# Mutating a nanobody against an Ideonella Tsi6 domain-containing protein

The target was a Tsi6 domain-containing protein from an unclassified Ideonella.

Target sequence, possibly a single domain: MTHPSPIPQALTRCLELLQTHPHSQPLQSCKAQLEYLQELVDGRRQDAQRLNEIILGVYAAREFEALDMGFAEMLYAVEDVVKTLKA

Starting nanobody (numbered sequentially, as is the target): DVQLVESGGGLVQAGGSLRVSCAASGRTSSLYSIGWFRQAPGKEREFVAAINLIDGSTYYADSVKGRFTISRDSAKNTVYLQMNSLKPEDTAVYYCAAIDLFSISDTDDEGSYDYWGQGTQVTVSS

Predicted starting complex, target first:
């Protein structure tokens, strides 16, 4: 509860990147996934079934390690939170 | 949890026009793109056209460029394919399909599409 801040951190960075790459499918997908996770952890959404569909780590590895390693690391941190939410 | 229903198929003379519709329902806010594929008897299903629901960009197969127009009515979660100057070669079952925002995608690759309609028959007679 007090430890994970990676979701809002990653979402903030994703939105910054979208300002300069507004048509990027990888960024648009990451935004949707991060928003879903934020709503879930805030109790504003009850449908947890989409946790099994989160692929932020795939995007980090495929798209962002070469382009923005900081964002990639944020996405990996979010994947660790997702792992905790599934347990 | 996303359902796609096509309508508007039918029989039309060569050179004529037809408009097919795809109505999306369910978790439609999770959709990135809606597109059309078609399959003629004995042939593989092929990409026809797609529209990006985020930014409105449109994509067309070379064989339909200039004749077909894809558009949307966001208020009704409906995508249209206006087909003009139809040829007998356009005869096929036309399928509506959608890509989820959580998916890795390539707009003209049918493997990227997560949801599929049942199809509507378009027949162009000479």
């Amino acid at each position: 509860m007090t430890h994970p801040s990676p979701i809002p951190q990653a979402l903030t960075r994703c939105l910054e990147l979208l300002q300069t790459h507004p048509h990027s499918q990888p960024l648009q997908s990451c935004k949707a996934q991060l928003e879903y996770l934020q709503e879930l952890v805030d109790g504003r959404r009850q449908d947890a079934q989409r946790l099994n569909e989160i692929i932020l780590g795939v995007y980090a590895a495929r798209e962002f390690e070469a382009l923005d390693m900081g964002f990639a690391e944020m996405l990996y941190a979010v994947e660790d939170v997702v792992k905790t939410l599934k347990a | 949890d996303v359902q796609l229903v096509e309508s508007g198929g039918g029989l039309v003379q060569a050179g004529g026009s037809l408009r097919v519709s795809c109505a999306a329902s369910g978790r439609t806010s999770s959709l990135y793109s809606i597109g059309w594929f078609r399959q003629a008897p004995g042939k593989e299903r092929e990409f026809v056209a797609a529209i990006n629901l985020i930014d409105g960009s449109t994509y067309y197969a070379d064989s339909v460029k200039g004749r077909f127009t894809i558009s949307r009515d966001s208020a009704k979660n409906t995508v249209y394919l206006q087909m003009n100057s139809l040829k007998p070669e356009d005869t096929a079952v036309y399928y509506c399909a959608a890509i989820d925002l959580f998916s890795i995608s390539d707009t003209d690759d049918e493997g990227s599409y997560d949801y599929w309609g049942q199809g509507t028959q378009v027949t162009v007679s000479s």

Every structure and every effect on binding described here came from computation, not from an experiment.

1. After Y32N+I104M, the binder was predicted to bind more tightly, and this variant became the baseline. In CDR1, Y32 had rested against target Q25 and Q28, whereas the smaller asparagine touched only Q25. In CDR3, M104 covered the same target residues as the isoleucine: I55, V58, Y59 and R62. Elsewhere, binder I54 gained contact with target Q25, and binder L101 and F102 engaged target S29 more closely, although binder D55 and S103 lost hydrogen bonds. Flexible methionine may suit its largely hydrophobic patch, but either mutation could have contributed.

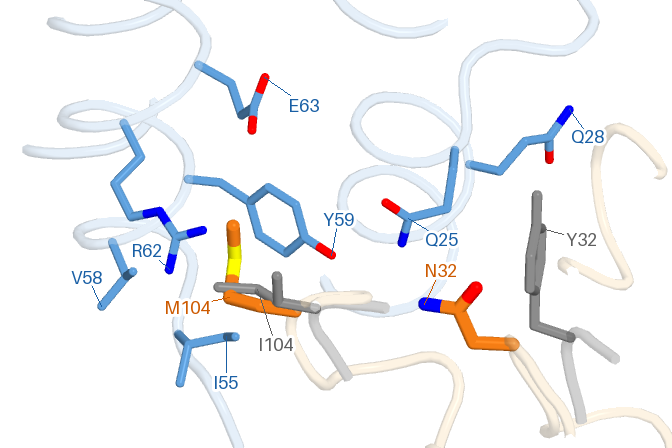
Y32N+I104M near target Q25, Q28, I55, V58, Y59 and R62, with old side chains gray, new ones orange and target residues blue. Each close-up shows one of several predicted models, with close polar atoms joined by dashes; only those that persist from model to model count as bonds in the text.

2. In the computational screen, L101V+F102Y was predicted to weaken binding sharply. Binder L101 had lain against target S29 and A32, and F102 had sat among target A32, Q33, Y36, R50, E53 and I54. The variant could not be placed reliably, so its contacts were unknown. The phenylalanine site may have no room for a hydroxyl, or the shorter valine may have fitted poorly.

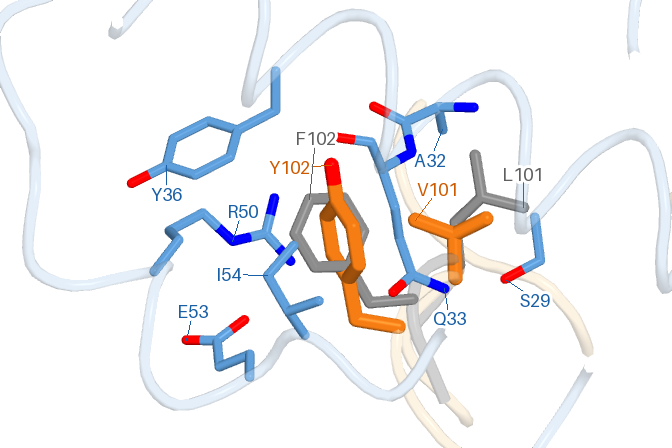
L101V+F102Y overlaid on the baseline pose, with target S29, A32, Q33, Y36 and R50.

3. All told, the D55T+S105F variant bound the target far more weakly in the model. Binder D55, in CDR2, had only grazed target H23, while S105, in CDR3, had lain against target Q25. No trustworthy arrangement emerged for the variant. A phenyl ring in place of a small serine could have crowded Q25, though the threonine might also have been responsible.

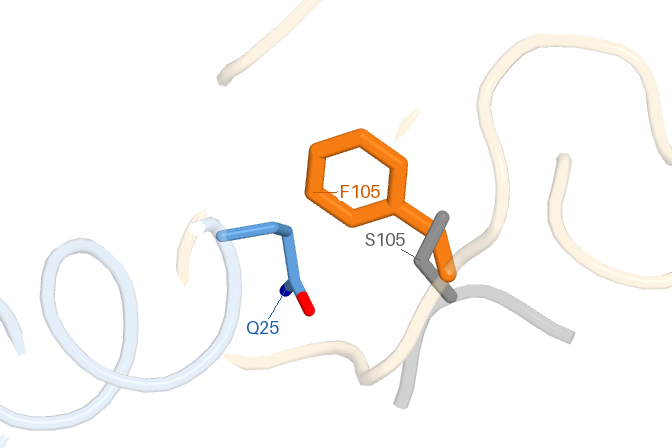
S105F beside target Q25.

4. Against the baseline, S103T+S105N greatly lowered predicted affinity. Binder S103 had hydrogen-bonded through its backbone to target Y59, and S105 had touched target Q25. Both replacements stayed polar and added little bulk, yet the binder no longer settled convincingly on the target. This suggested that there was little spare room around this stretch of CDR3.

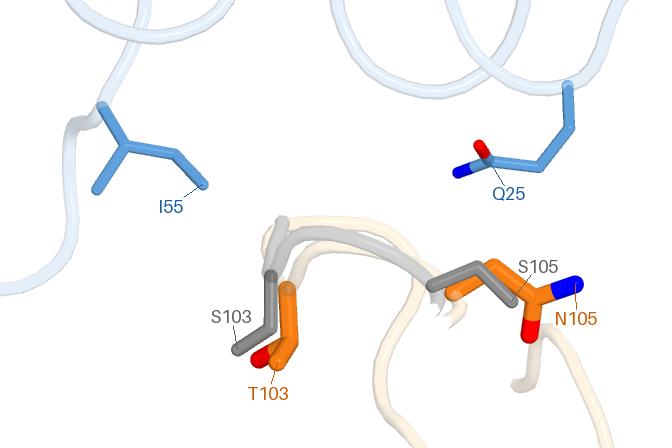
S103T+S105N with target Q25 and I55.

5. The computed effect of F102K+M104E on target engagement was a large reduction. Binder F102 had filled the site around target Y36, and M104 had covered target I55, V58, Y59 and R62. Lysine and glutamate might in principle have paired with target E53 and R62, but no dependable complex was obtained. Burying charges where hydrophobic side chains had sat probably cost too much in lost hydration.

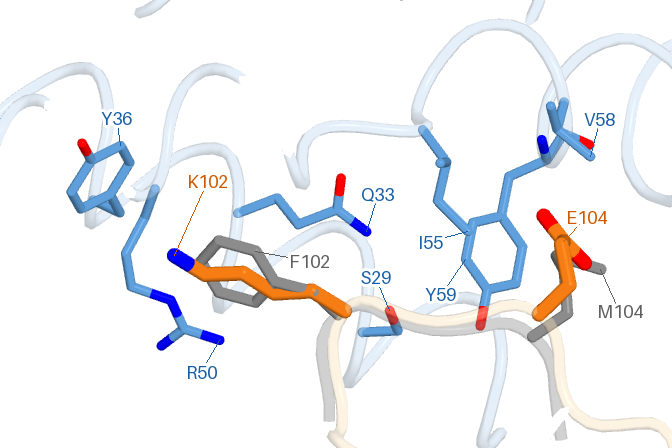
F102K+M104E overlaid on the baseline pose, with target Q33, Y36, R50, I55, V58 and Y59.

6. After R27T+F102M, the binder was expected to bind much more loosely. Binder R27, in CDR1, had sat near the like charge of target R50, so removing it might have eased repulsion. Methionine, however, kept the hydrophobicity of F102 without the flat ring that had met target Y36 and its neighbours. Losing that shape was a plausible cause, although the variant's position was too uncertain to check.

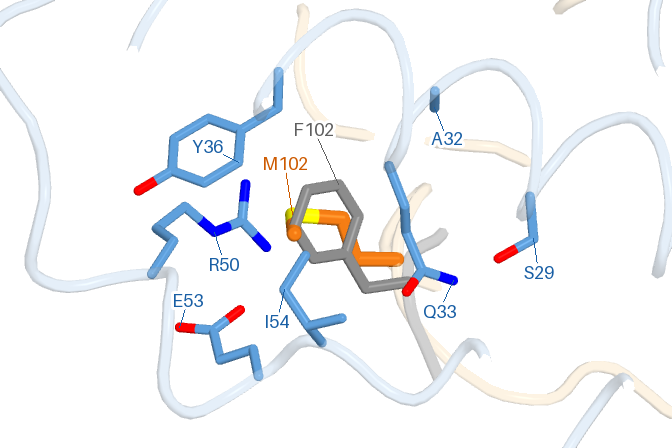
F102M among target S29, A32, Q33, Y36, R50, E53 and I54.

7. In the screen, N32Y+D55V was predicted to weaken binding substantially. The restored tyrosine still touched target Q25, and the valine leaned on target H23. Contacts acquired in step 1 disappeared: binder I54 left target Q25, L101 eased away from target S29, and F102 lost its backbone hydrogen bond to S29. Because M104 was still present, this hinted that residue 32 influenced how the loops sat, though D55V clouded the comparison.

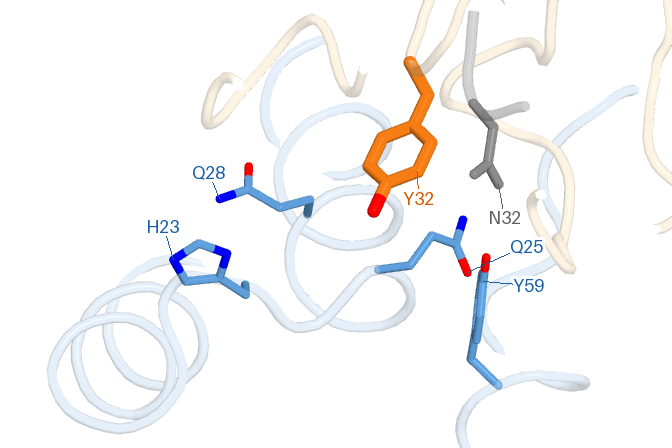
N32Y with target H23, Q25, Q28 and Y59.

8. Overall, the N32P+F102L variant was modelled as a far weaker binder, with no well-defined placement. Proline removed both the side-chain amide that had met target Q25 and a backbone NH, and may have distorted CDR1. Leucine, like methionine earlier, offered the site around target Y36 a hydrophobic group without a ring. The result fitted a preference for phenylalanine without isolating it.

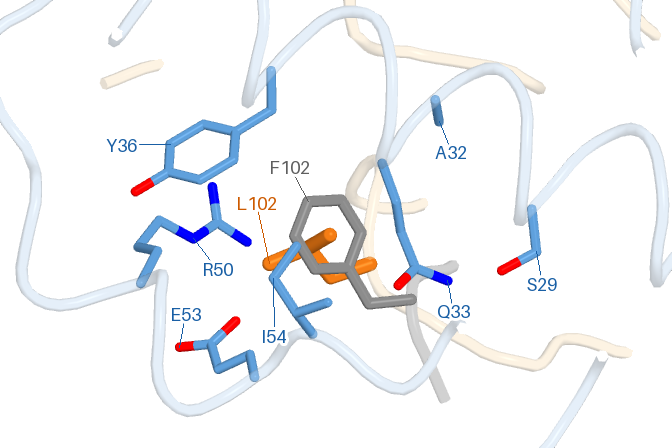
F102L surrounded by target A32, Q33, Y36, R50, E53 and I54.

9. Relative to the baseline, N32D+S103V lowered computed affinity steeply. Aspartate put a charge where neutral N32 had touched target Q25, and valine added a branch to the residue whose backbone had bonded to target Y59. The new contacts could not be established. Valine closely resembles the threonine of step 4 in shape, so crowding at binder position 103 could have explained both results.

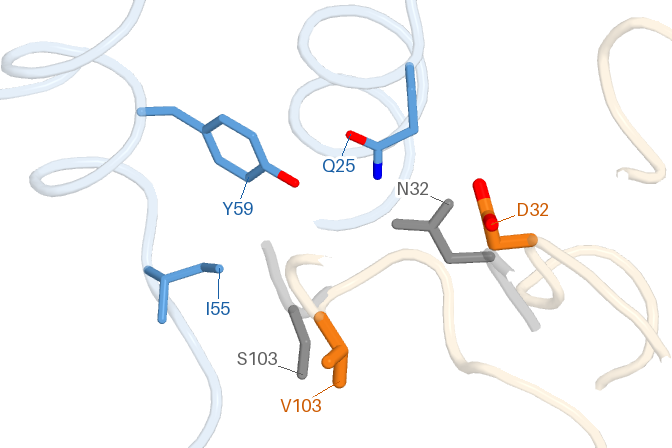
N32D+S103V near target Q25, I55 and Y59.

10. The predicted effect of D55E+S103A on target engagement was an improvement, and both mutations joined the baseline. Whereas binder D55 had only brushed target H23, the longer glutamate lay against target Q25 and hydrogen-bonded to its backbone. Binder A103 kept the backbone bond to target Y59, which evidently needed no serine hydroxyl. The glutamate's reach offered the more visible explanation, but the smaller alanine may also have helped.

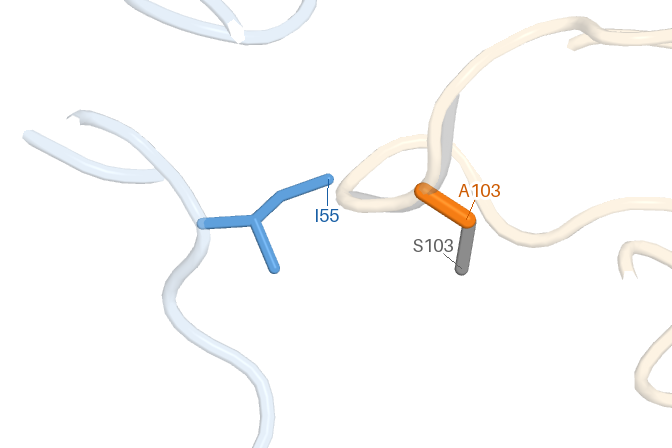
S103A beside target I55.

11. After R27G+S105M, the binder was predicted to hold the target far more loosely than the new baseline did. Glycine removed the positive charge near target R50 but made no lasting contact, and methionine only skimmed target Q25, where serine had sat closely. The salt bridge from binder D106 to target R62 also vanished. A larger residue at 105 may have displaced its neighbour, or glycine may have loosened CDR1.

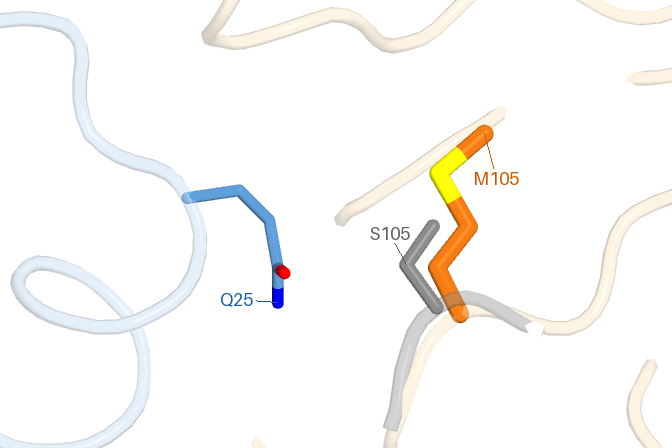
S105M next to target Q25.

12. In the screen, E55G+S105R was predicted to weaken binding severely. Both original residues had contacted target Q25, and the variant found no credible position. Glycine had no side chain to reproduce the glutamate's hydrogen bond, while arginine brought length and charge to a spot that had held serine. Either could have disrupted the fit around Q25.

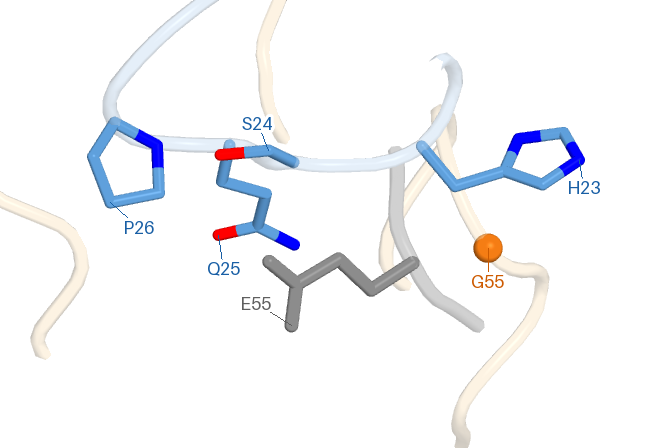
E55G alongside target H23, S24, Q25 and P26.

13. Taken together, E55Y+L101H gave much weaker modelled binding. Tyrosine replaced the carboxylate that had reached the backbone of target Q25, and histidine put a polar ring where leucine had met target S29 and A32. That small patch of helix probably suited an aliphatic side chain better, but the complex was too uncertain to show which mutation mattered.

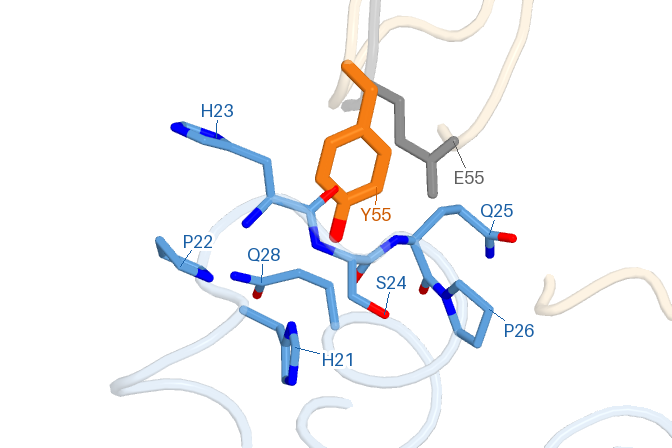
E55Y overlaid on the baseline pose, with target H21 through P26 and Q28.

14. Compared with the baseline, N32F+A103S markedly lowered predicted affinity. Phenylalanine still touched target Q25, but the backbone hydrogen bond of binder residue 103 switched from target Y59 to Q25. In CDR2, I54 and E55 both lost Q25, and the glutamate bonded to target H23 instead. As in step 7, an aromatic residue at 32 accompanied a CDR2 shift toward H23, apparently a poor substitute for Q25.

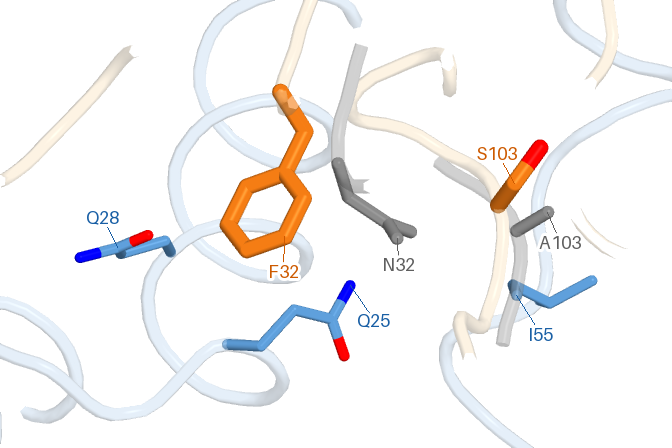
N32F+A103S with target Q25, Q28 and I55.

15. The computed effect of N52D+A103L on target engagement was a steep decline, leaving no interpretable complex. Binder N52, in CDR2, had been another neighbour of target Q25, and aspartate made that position charged. Leucine added considerable bulk where the alanine backbone had bonded to target Y59. This again suggested limited room at 103, although the new charge could also have hurt.

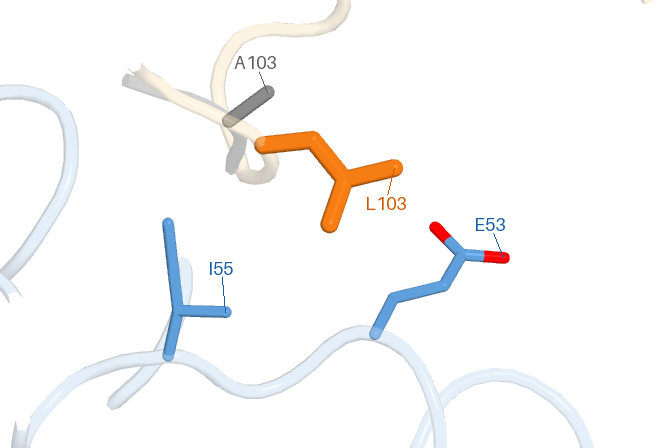
A103L overlaid on the baseline pose, near target E53 and I55.

16. After E55H+D106E, the binder was expected to bind far less tightly. Histidine rested against target H23 rather than Q25, and E106 failed to keep the aspartate's salt bridge to target R62 despite carrying the same charge. Binder N32 and I54 also lost Q25. New contacts, including binder M104 with target E63, did not compensate. The salt bridge may have depended on side-chain length, or been lost as the whole binder shifted.

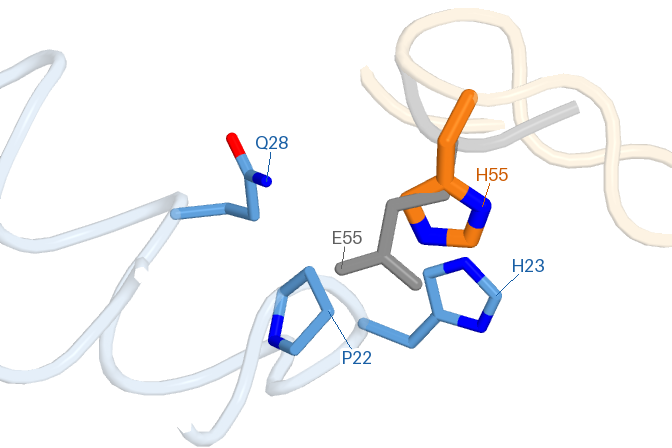
E55H near target P22, H23 and Q28, with the baseline binder overlaid on the variant's pose.

17. In the screen, N32K+I54Q was predicted to weaken binding greatly. Lysine stayed against target Q25, but glutamine made only glancing contact with target Q28, whereas binder I54 had covered both. Binder E55 lost its hold on Q25, and L101 drew away from target S29. Binder S105 and T107 gained hydrogen bonds to Q25, which apparently could not replace the close fit of CDR2.

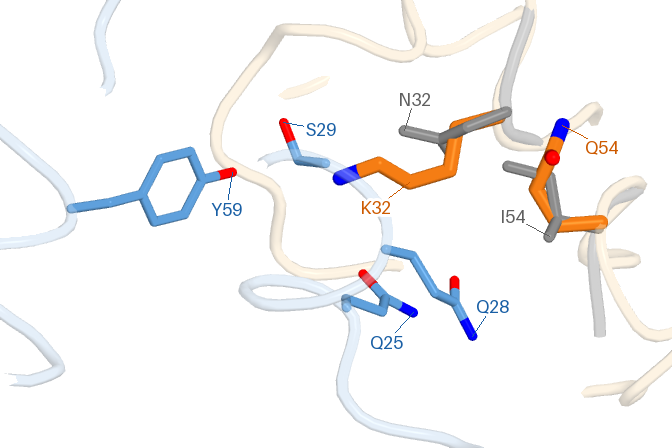
N32K+I54Q near target Q25, Q28, S29 and Y59, with the baseline binder overlaid on the variant's pose.

The best design was the one from step 10, carrying Y32N+D55E+S103A+I104M. It was predicted to bind far better than the starting nanobody, and its interface was modelled with moderate confidence.

Final sequence: DVQLVESGGGLVQAGGSLRVSCAASGRTSSLNSIGWFRQAPGKEREFVAAINLIEGSTYYADSVKGRFTISRDSAKNTVYLQMNSLKPEDTAVYYCAAIDLFAMSDTDDEGSYDYWGQGTQVTVSS

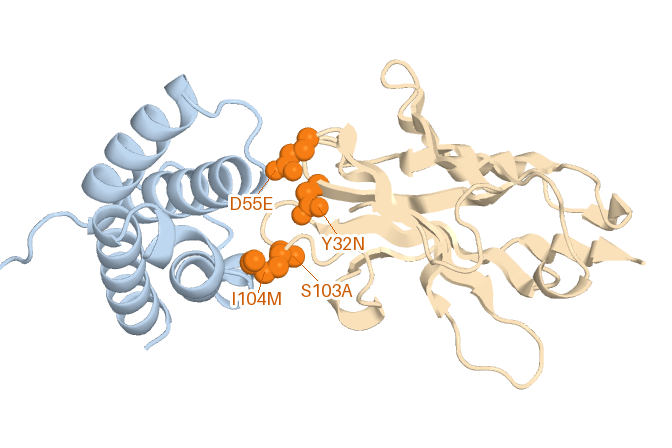
The final complex, with the target pale blue, the binder pale orange and the side chains of Y32N+D55E+S103A+I104M as orange spheres.

The predictions favor a binder that lays a hydrophobic CDR3 across this target's helices. That means leucine at 101 against target S29 and A32, phenylalanine at 102 in the site around target Q33, Y36 and I54, and a hydrophobic residue such as methionine at 104 over target I55, V58 and Y59. Small residues suit the neighbouring positions, with alanine at 103 bonding through its backbone to target Y59, and serine at 105. On either side, binder D100 and D106 form salt bridges with target R50 and R62.

They also favor surrounding target Q25 with compact, neutral amides at binder positions 32 and 52, isoleucine at 54, and a glutamate at 55 long enough to reach its backbone.

The changes to avoid are replacing binder F102, enlarging 103 or 105, charging the hydrophobic positions, putting a ring or a charge at 32, and trading target Q25 for H23. Removing binder R27 gave no predicted gain in either pairing, despite its nearness to target R50. Since every step changed two residues, these preferences are inferences from recurring patterns rather than the effects of single mutations.